# Antibody Fv mutations against the cyclin-dependent kinases regulatory subunit

Target, the eukaryotic cyclin-dependent kinases regulatory subunit: MGEDEGSKQIYYSDKYFDEQYEYRHVTLPRELLKQVPKTHLMSEEEWRSLGVQQSLGWVHYMIHEPEPHILLFRRPLSKDEQK

Starting Fv, with heavy (HC) and light (LC) chains each numbered sequentially: VH: EVTLKESGPALVKPTQTLTLTCTFSGFSLSHGLVGVGWIRQPPGKALEWLANILGSGAKHYNPSLKNRLTISKDTSKNQVVLTMTNMDPVDTATYYCARGLLSLHDVWGQGTMVTVSS VL: DIQMTQSPSSLSASVGDRVTITCLASEDIFNILAWYQQKPGKAPKLLIYAASNLQSGVPSRFSGSGSGTDYTLTISSLQPEDFATYYCQQLADRPLTFGGGTKVEIK

The two are predicted to dock like this:
């Protein structure tokens, strides 16, 4: 509806995979960027406090400096997803 | 060395569909955060972002052109294809593909000029 | 859509001059901004990302600054190879919009 719903809401990408991990990136509304720590990767408590809602086990594993409002997550693959 | 090259027709008639292929080397779309974007530039005018596709399969389109654009990838061929329907003379431009690190376009192809004329 | 208003549209300068180019965003873009250089007949080249970070291989005479809605690109001592058109681009929201460009010409 209207202008890109993701620009006012938290956007969750589809998952993507390598041999060990599943990955996802989460785009925050830019207004939340001031609440994102600049000196460390966020704990689960920290990113949940920003309103990110996702299942257990996701780790904020790196910062994409050109677009810090895009949070990069990964977690270990389950047994069913490993090859 | 990362390189990208655009290919497609130099001349398209109004109402026809444009298909452009970006062939690249020096990187792979097997990584979810790496992607390819398309940008165009009408003669003597500013750049306009068209679309991105990431290795994850995520696709994003310029909303003003969303109904006319389709982007796809073939990871094994190191190619990304852009299709733009219902071409009009105002779509005359140089079309570039570029490597994306998420949305940041850090390496660009040389571009291909597409003229839309009867 | 976030509008990027770039000024001036063109300027004339001599080798050795300090050149300043500005971009104004229609809303806060939180330093999520890139600068590009484009020479005639060539593709754009990334110079600056995140408003102030120099891309690898770009000479140190280029610098970026700004915050909020106001951003600048500065060339501290213009060289012959710097005569080109410069574009800003915001990456804060889609569509990823560019400024109108600033053509830097030989005086």

All structures and binding effects described here are model predictions, not experimental findings.

## The target's H64–H69 loop and its neighbours

The first mutant combined HC L101E with LC N53T. HC L101 had rested against target H64 and made a backbone hydrogen bond to it, while LC N53 only grazed target E65. The pair was predicted to stabilize the complex, and this mutant became the incumbent. LC T53 hydrogen-bonded to target E65, HC E101 just brushed target H64 and E67, and HC L33 gained contact with target H25. The added contacts may have helped, but neither mutation was tested alone.

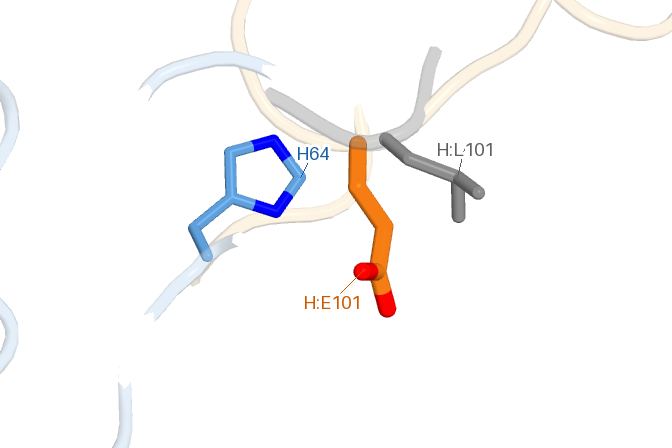
HC L101E beside target H64, with the old side chain in gray, the new one in orange and the target in blue. Each close-up shows one of several predicted models, with close polar atoms joined by dashes; some don't hold up in repeat predictions, and the text doesn't count them.

HC L33S and LC L91N came next. HC L33 had lain against target Y16, H25 and L72, and LC L91 against target E67, with a backbone hydrogen bond to H69. The mutant was modelled as strongly affinity-lowering. No reliable binding geometry emerged, perhaps because the polar replacements offered too little nonpolar surface to bury.

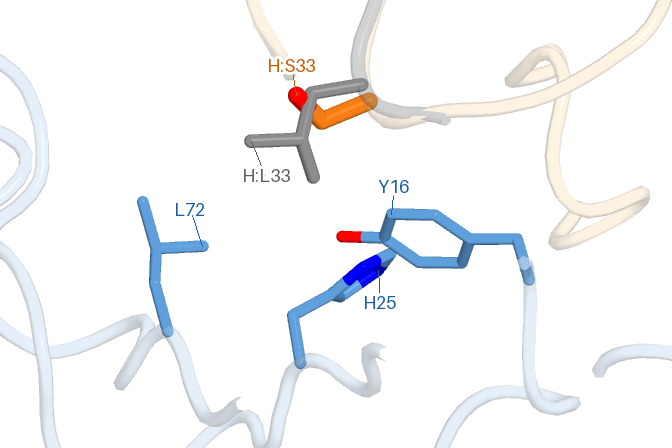
HC L33S with target Y16, H25 and L72.

HC L104Y and LC D93N replaced a leucine touching target P66 and an aspartate salt-bridged to target R30. The predicted interaction suffered badly, and the incumbent stayed. The Fv could not be placed with confidence. Asparagine lacks the charge for a salt bridge, and tyrosine may have crowded the loop.

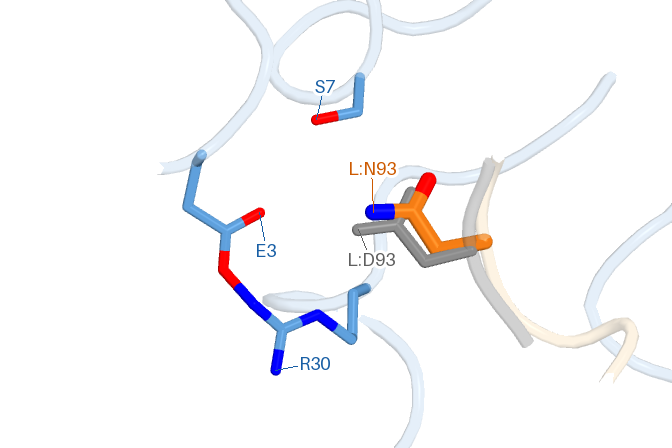
LC D93N, overlaid on the incumbent's pose, near target E3, S7 and R30.

## Around target Y16, H25 and K38

HC G32P and LC N31E altered both CDR1 loops. The glycine had only skimmed target Y16, and the asparagine had no steady partner. Binding was predicted to be favoured, and both mutations were carried forward. HC P32 now sat against target Y16, and LC E31 formed a salt bridge with target K38. Proline offers an aromatic ring a nonpolar face and glutamate complements lysine, so either could explain the gain.

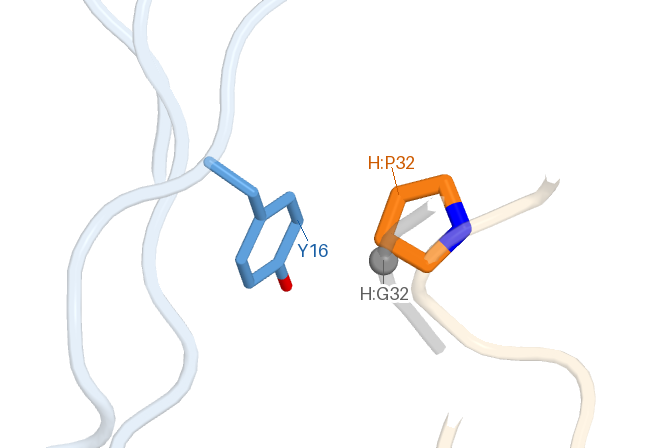
HC G32P next to target Y16.

HC L33D was paired with LC D93I. In the incumbent, the leucine contacted target Y16 and L72, and the aspartate formed salt bridges with target K8 and R30. The modelled association seemed to deteriorate sharply, and there was no dependable structure to inspect. A charge in a hydrophobic patch and the loss of ion pairs were both plausible costs.

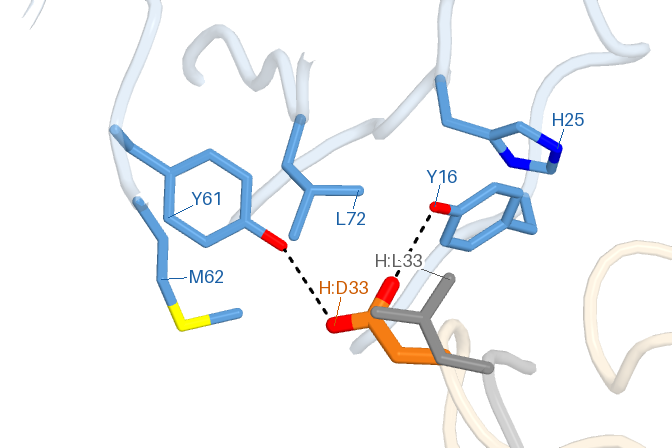
HC L33D among target Y16, H25, Y61, M62 and L72.

HC L102V and LC E31D each shortened a side chain. HC L102 had nestled among target H25, H64 and I70, while LC E31 paired with target K38. The computed outcome was a greatly destabilized complex with no well-defined arrangement. Both mutations preserved chemical class, which suggested that reach or shape mattered at one or both sites.

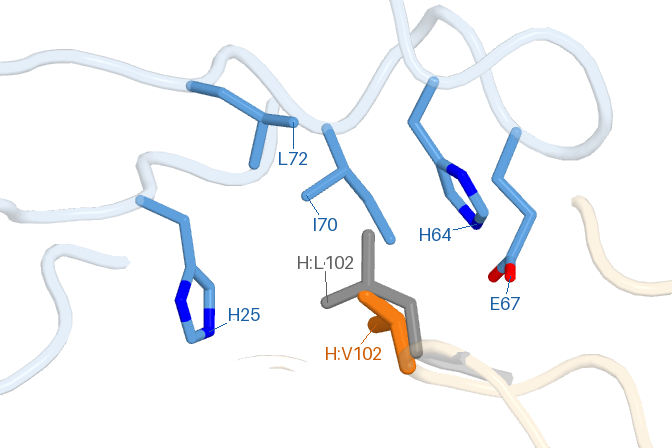
HC L102V with target H25, H64, E67, I70 and L72.

Another mutant joined HC A58R to LC E31D. The alanine had lightly touched target Y11 and H25, and the glutamate held its bridge to target K38. Predicted affinity fell steeply, and the binding mode was unresolved. Arginine may have been too large, although a second loss involving LC E31D also cast suspicion on the shorter acid.

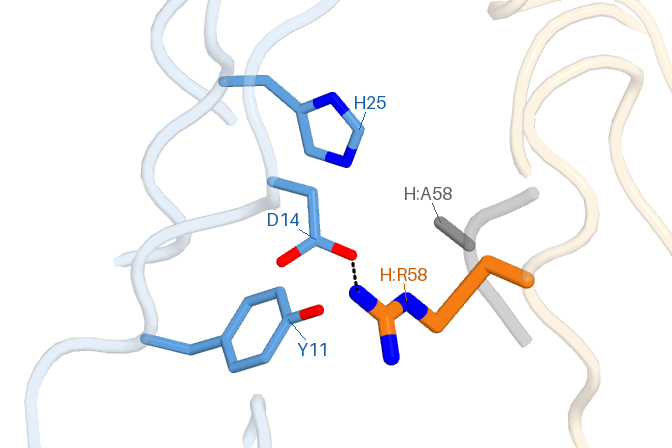
HC A58R near target Y11, D14 and H25.

HC S56N came with the reversion LC T53N. The serine had leaned on target Y16, and the threonine had hydrogen-bonded to target E65. The predicted interaction was essentially unaffected, so the incumbent was retained. HC N56 kept the Y16 contact and added a hydrogen bond to target H25, while LC A92 lost its backbone bond to target H69, possibly an even trade. LC N53 also bonded to target E65 here, so that contact did not require threonine.

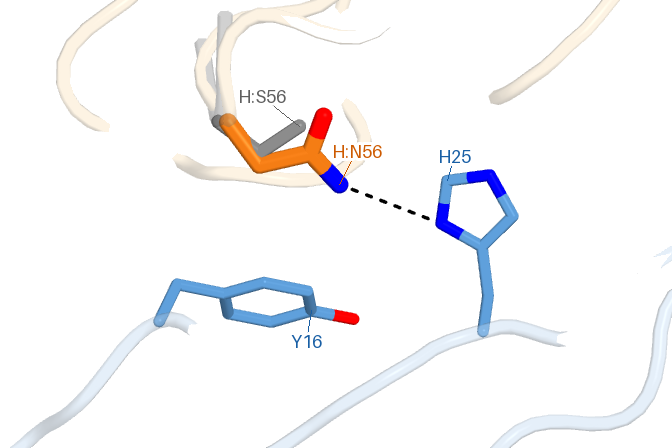
HC S56N beside target Y16 and H25.

## The target's R30–K38 stretch and the CDR-H3 site

HC L104Y was tried with LC E27Y. HC L104 had touched target P66 and made a backbone hydrogen bond to E67, while LC E27 formed a salt bridge with target R30. Interaction was expected to be strongly disfavoured, and no trustworthy placement was found. Both mutants carrying HC L104Y had now fared poorly, but each also removed an acid from target R30, so bulk and lost charge could not be separated.

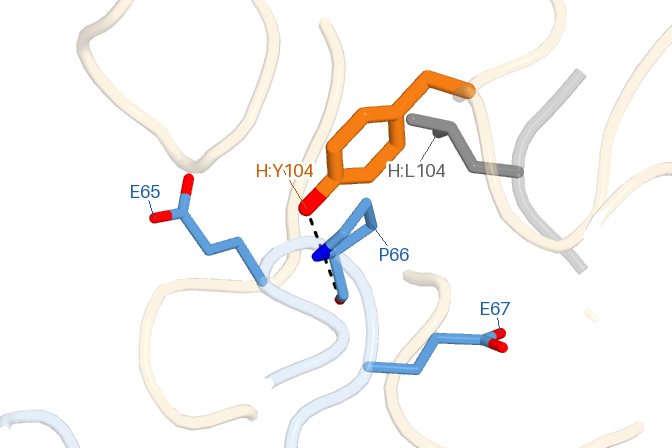
HC L104Y alongside target E65, P66 and E67.

LC F30R and LC D93T followed. The phenylalanine had covered target L33 and K34, with a backbone hydrogen bond to K38, and the aspartate had paired with target K8 and R30. Association seemed to deteriorate severely in the prediction, which left the contacts uncertain. Adding a positive charge and removing a negative one probably suited this basic surface poorly.

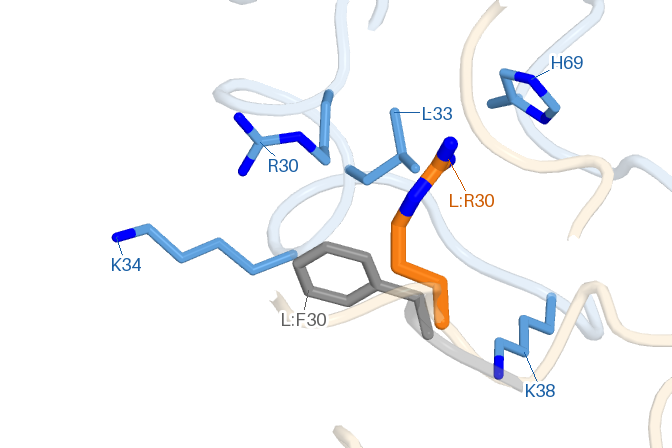
LC F30R, overlaid on the incumbent's pose, with target R30, L33, K34, K38 and H69.

HC H31E and LC F30D replaced a histidine with no steady target contact and that same phenylalanine on target L33 and K34. The mutations were predicted to stabilize the complex, giving a new incumbent. LC D30 kept the packing and backbone bond and added salt bridges to target K34 and K38. LC D28 also paired with target K34, although HC L104 lost its backbone bond to target E67. Charge pairing with the lysines was the likeliest explanation. HC E31 found no steady partner, but an indirect contribution could not be excluded.

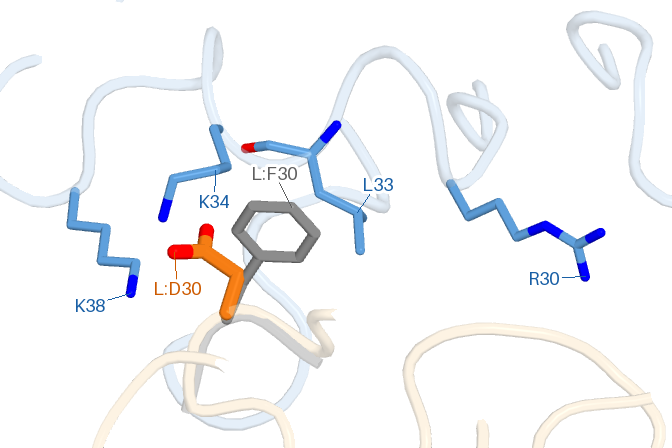
LC F30D with target R30, L33, K34 and K38.

## The target's H25 patch and the light-chain contacts

HC A58N and HC L102S changed an alanine that grazed target Y11 and the leucine seated on target H25, H64 and I70. The mutant was computed to be strongly affinity-lowering. HC N58 hydrogen-bonded to target Y11, HC S102 bonded to target H64 and E67, and HC K66 gained a salt bridge to target D4. However, HC L33 came off target Y16, HC H60 came off target Y11, and HC E101 lost a backbone bond to target H64 that was present in the incumbent. The new polar contacts apparently could not repay the lost packing.

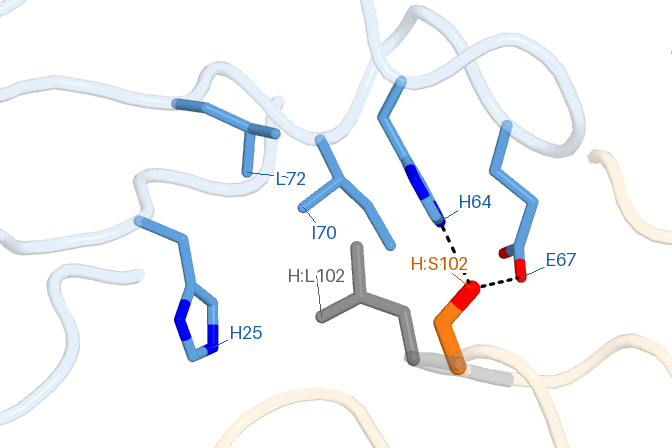
HC L102S among target H25, H64, E67, I70 and L72.

HC L54Q was combined with LC D93S. The leucine had scarcely reached target H25, while the aspartate hydrogen-bonded to target S7 and formed a salt bridge with R30. The modelled interaction suffered, though less than in the earlier losses. HC Q54 gained a hydrogen bond to target H25. LC S93 still touched target R30 but made neither polar contact, which probably outweighed that gain.

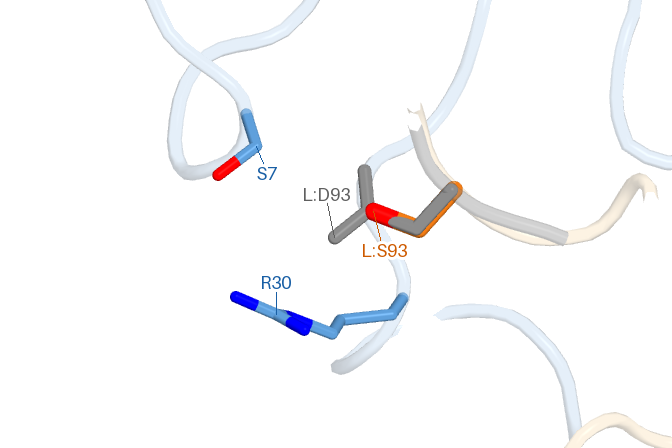
LC D93S beside target S7 and R30.

HC L102Y and LC I32N altered two well-packed residues, the leucine on target H25, H64 and I70 and the isoleucine on target L33, E67, P68 and H69. Binding was predicted to be heavily disfavoured, and no convincing complex was obtained. Tyrosine may have overfilled the first site, and asparagine may have been too polar for the second.

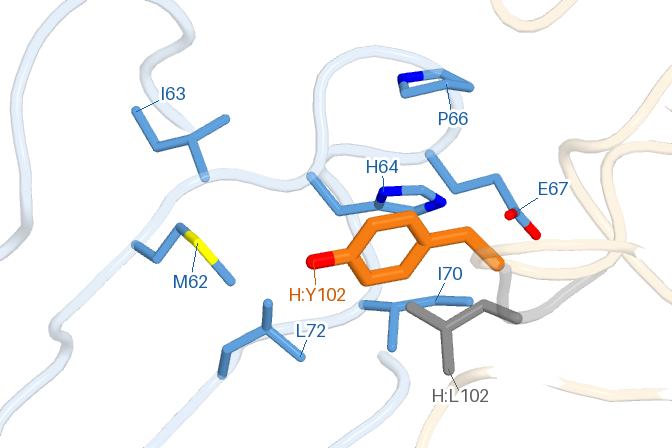
HC L102Y, overlaid on the incumbent's pose, near target H64, P66, E67, I70 and L72.

LC D30W and LC D93N removed the acid bridging target K34 and K38 and the one engaging target S7 and R30. The computed association seemed to deteriorate greatly. LC W30 spread across target L33, K34, V36, K38 and P68 and kept the backbone bond, while LC N93 merely brushed target E5, G6 and R30. The salt bridges at both positions were gone, and broader packing apparently did not compensate.

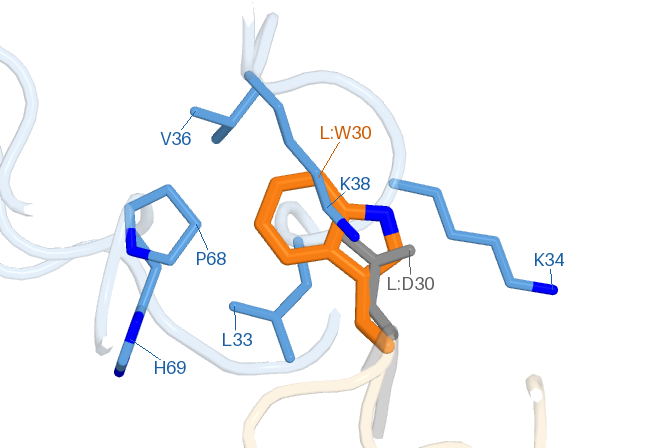
LC D30W with target L33, K34, V36, K38, P68 and H69.

## The whole interface

The best design carried HC H31E, G32P and L101E with LC F30D, N31E and N53T. It was predicted to bind far better than the starting Fv, with a confidently modelled interface.

Its sequence: VH: EVTLKESGPALVKPTQTLTLTCTFSGFSLSEPLVGVGWIRQPPGKALEWLANILGSGAKHYNPSLKNRLTISKDTSKNQVVLTMTNMDPVDTATYYCARGELSLHDVWGQGTMVTVSS VL: DIQMTQSPSSLSASVGDRVTITCLASEDIDEILAWYQQKPGKAPKLLIYAASTLQSGVPSRFSGSGSGTDYTLTISSLQPEDFATYYCQQLADRPLTFGGGTKVEIK

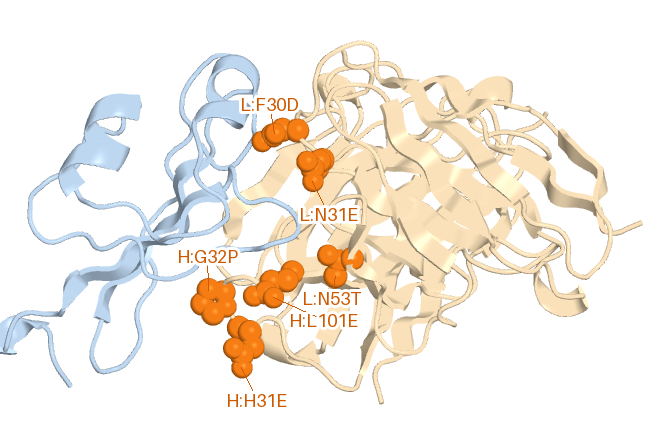
The final complex, with the target in pale blue, the binder in pale orange and side chains that differ from the start as orange spheres.

The predictions favoured acidic light-chain residues facing the target's basic stretch: LC E27 and D93 at target R30, LC D28 and D30 at target K34, and LC D30 at target K38. Glutamate appeared preferable to aspartate at LC 31, although its salt bridge was not among the final contacts.

Elsewhere they favoured medium-sized nonpolar side chains: HC P32 and L33 on target Y16, HC L102 on target H25, H64 and I70, and HC L104 with LC I32 and L91 along target P66–H69. Small hydroxyl residues, HC S103 and LC T53, supplied hydrogen bonds to target E67 and E65 respectively.

Because mutations always came in pairs, these preferences remained inferences. On that footing, the predictions argued against neutralizing LC D93 or E27, placing a basic or bulky residue at LC 30, making the packing residues polar, resizing HC L102, and adding much bulk at HC 58 or 104.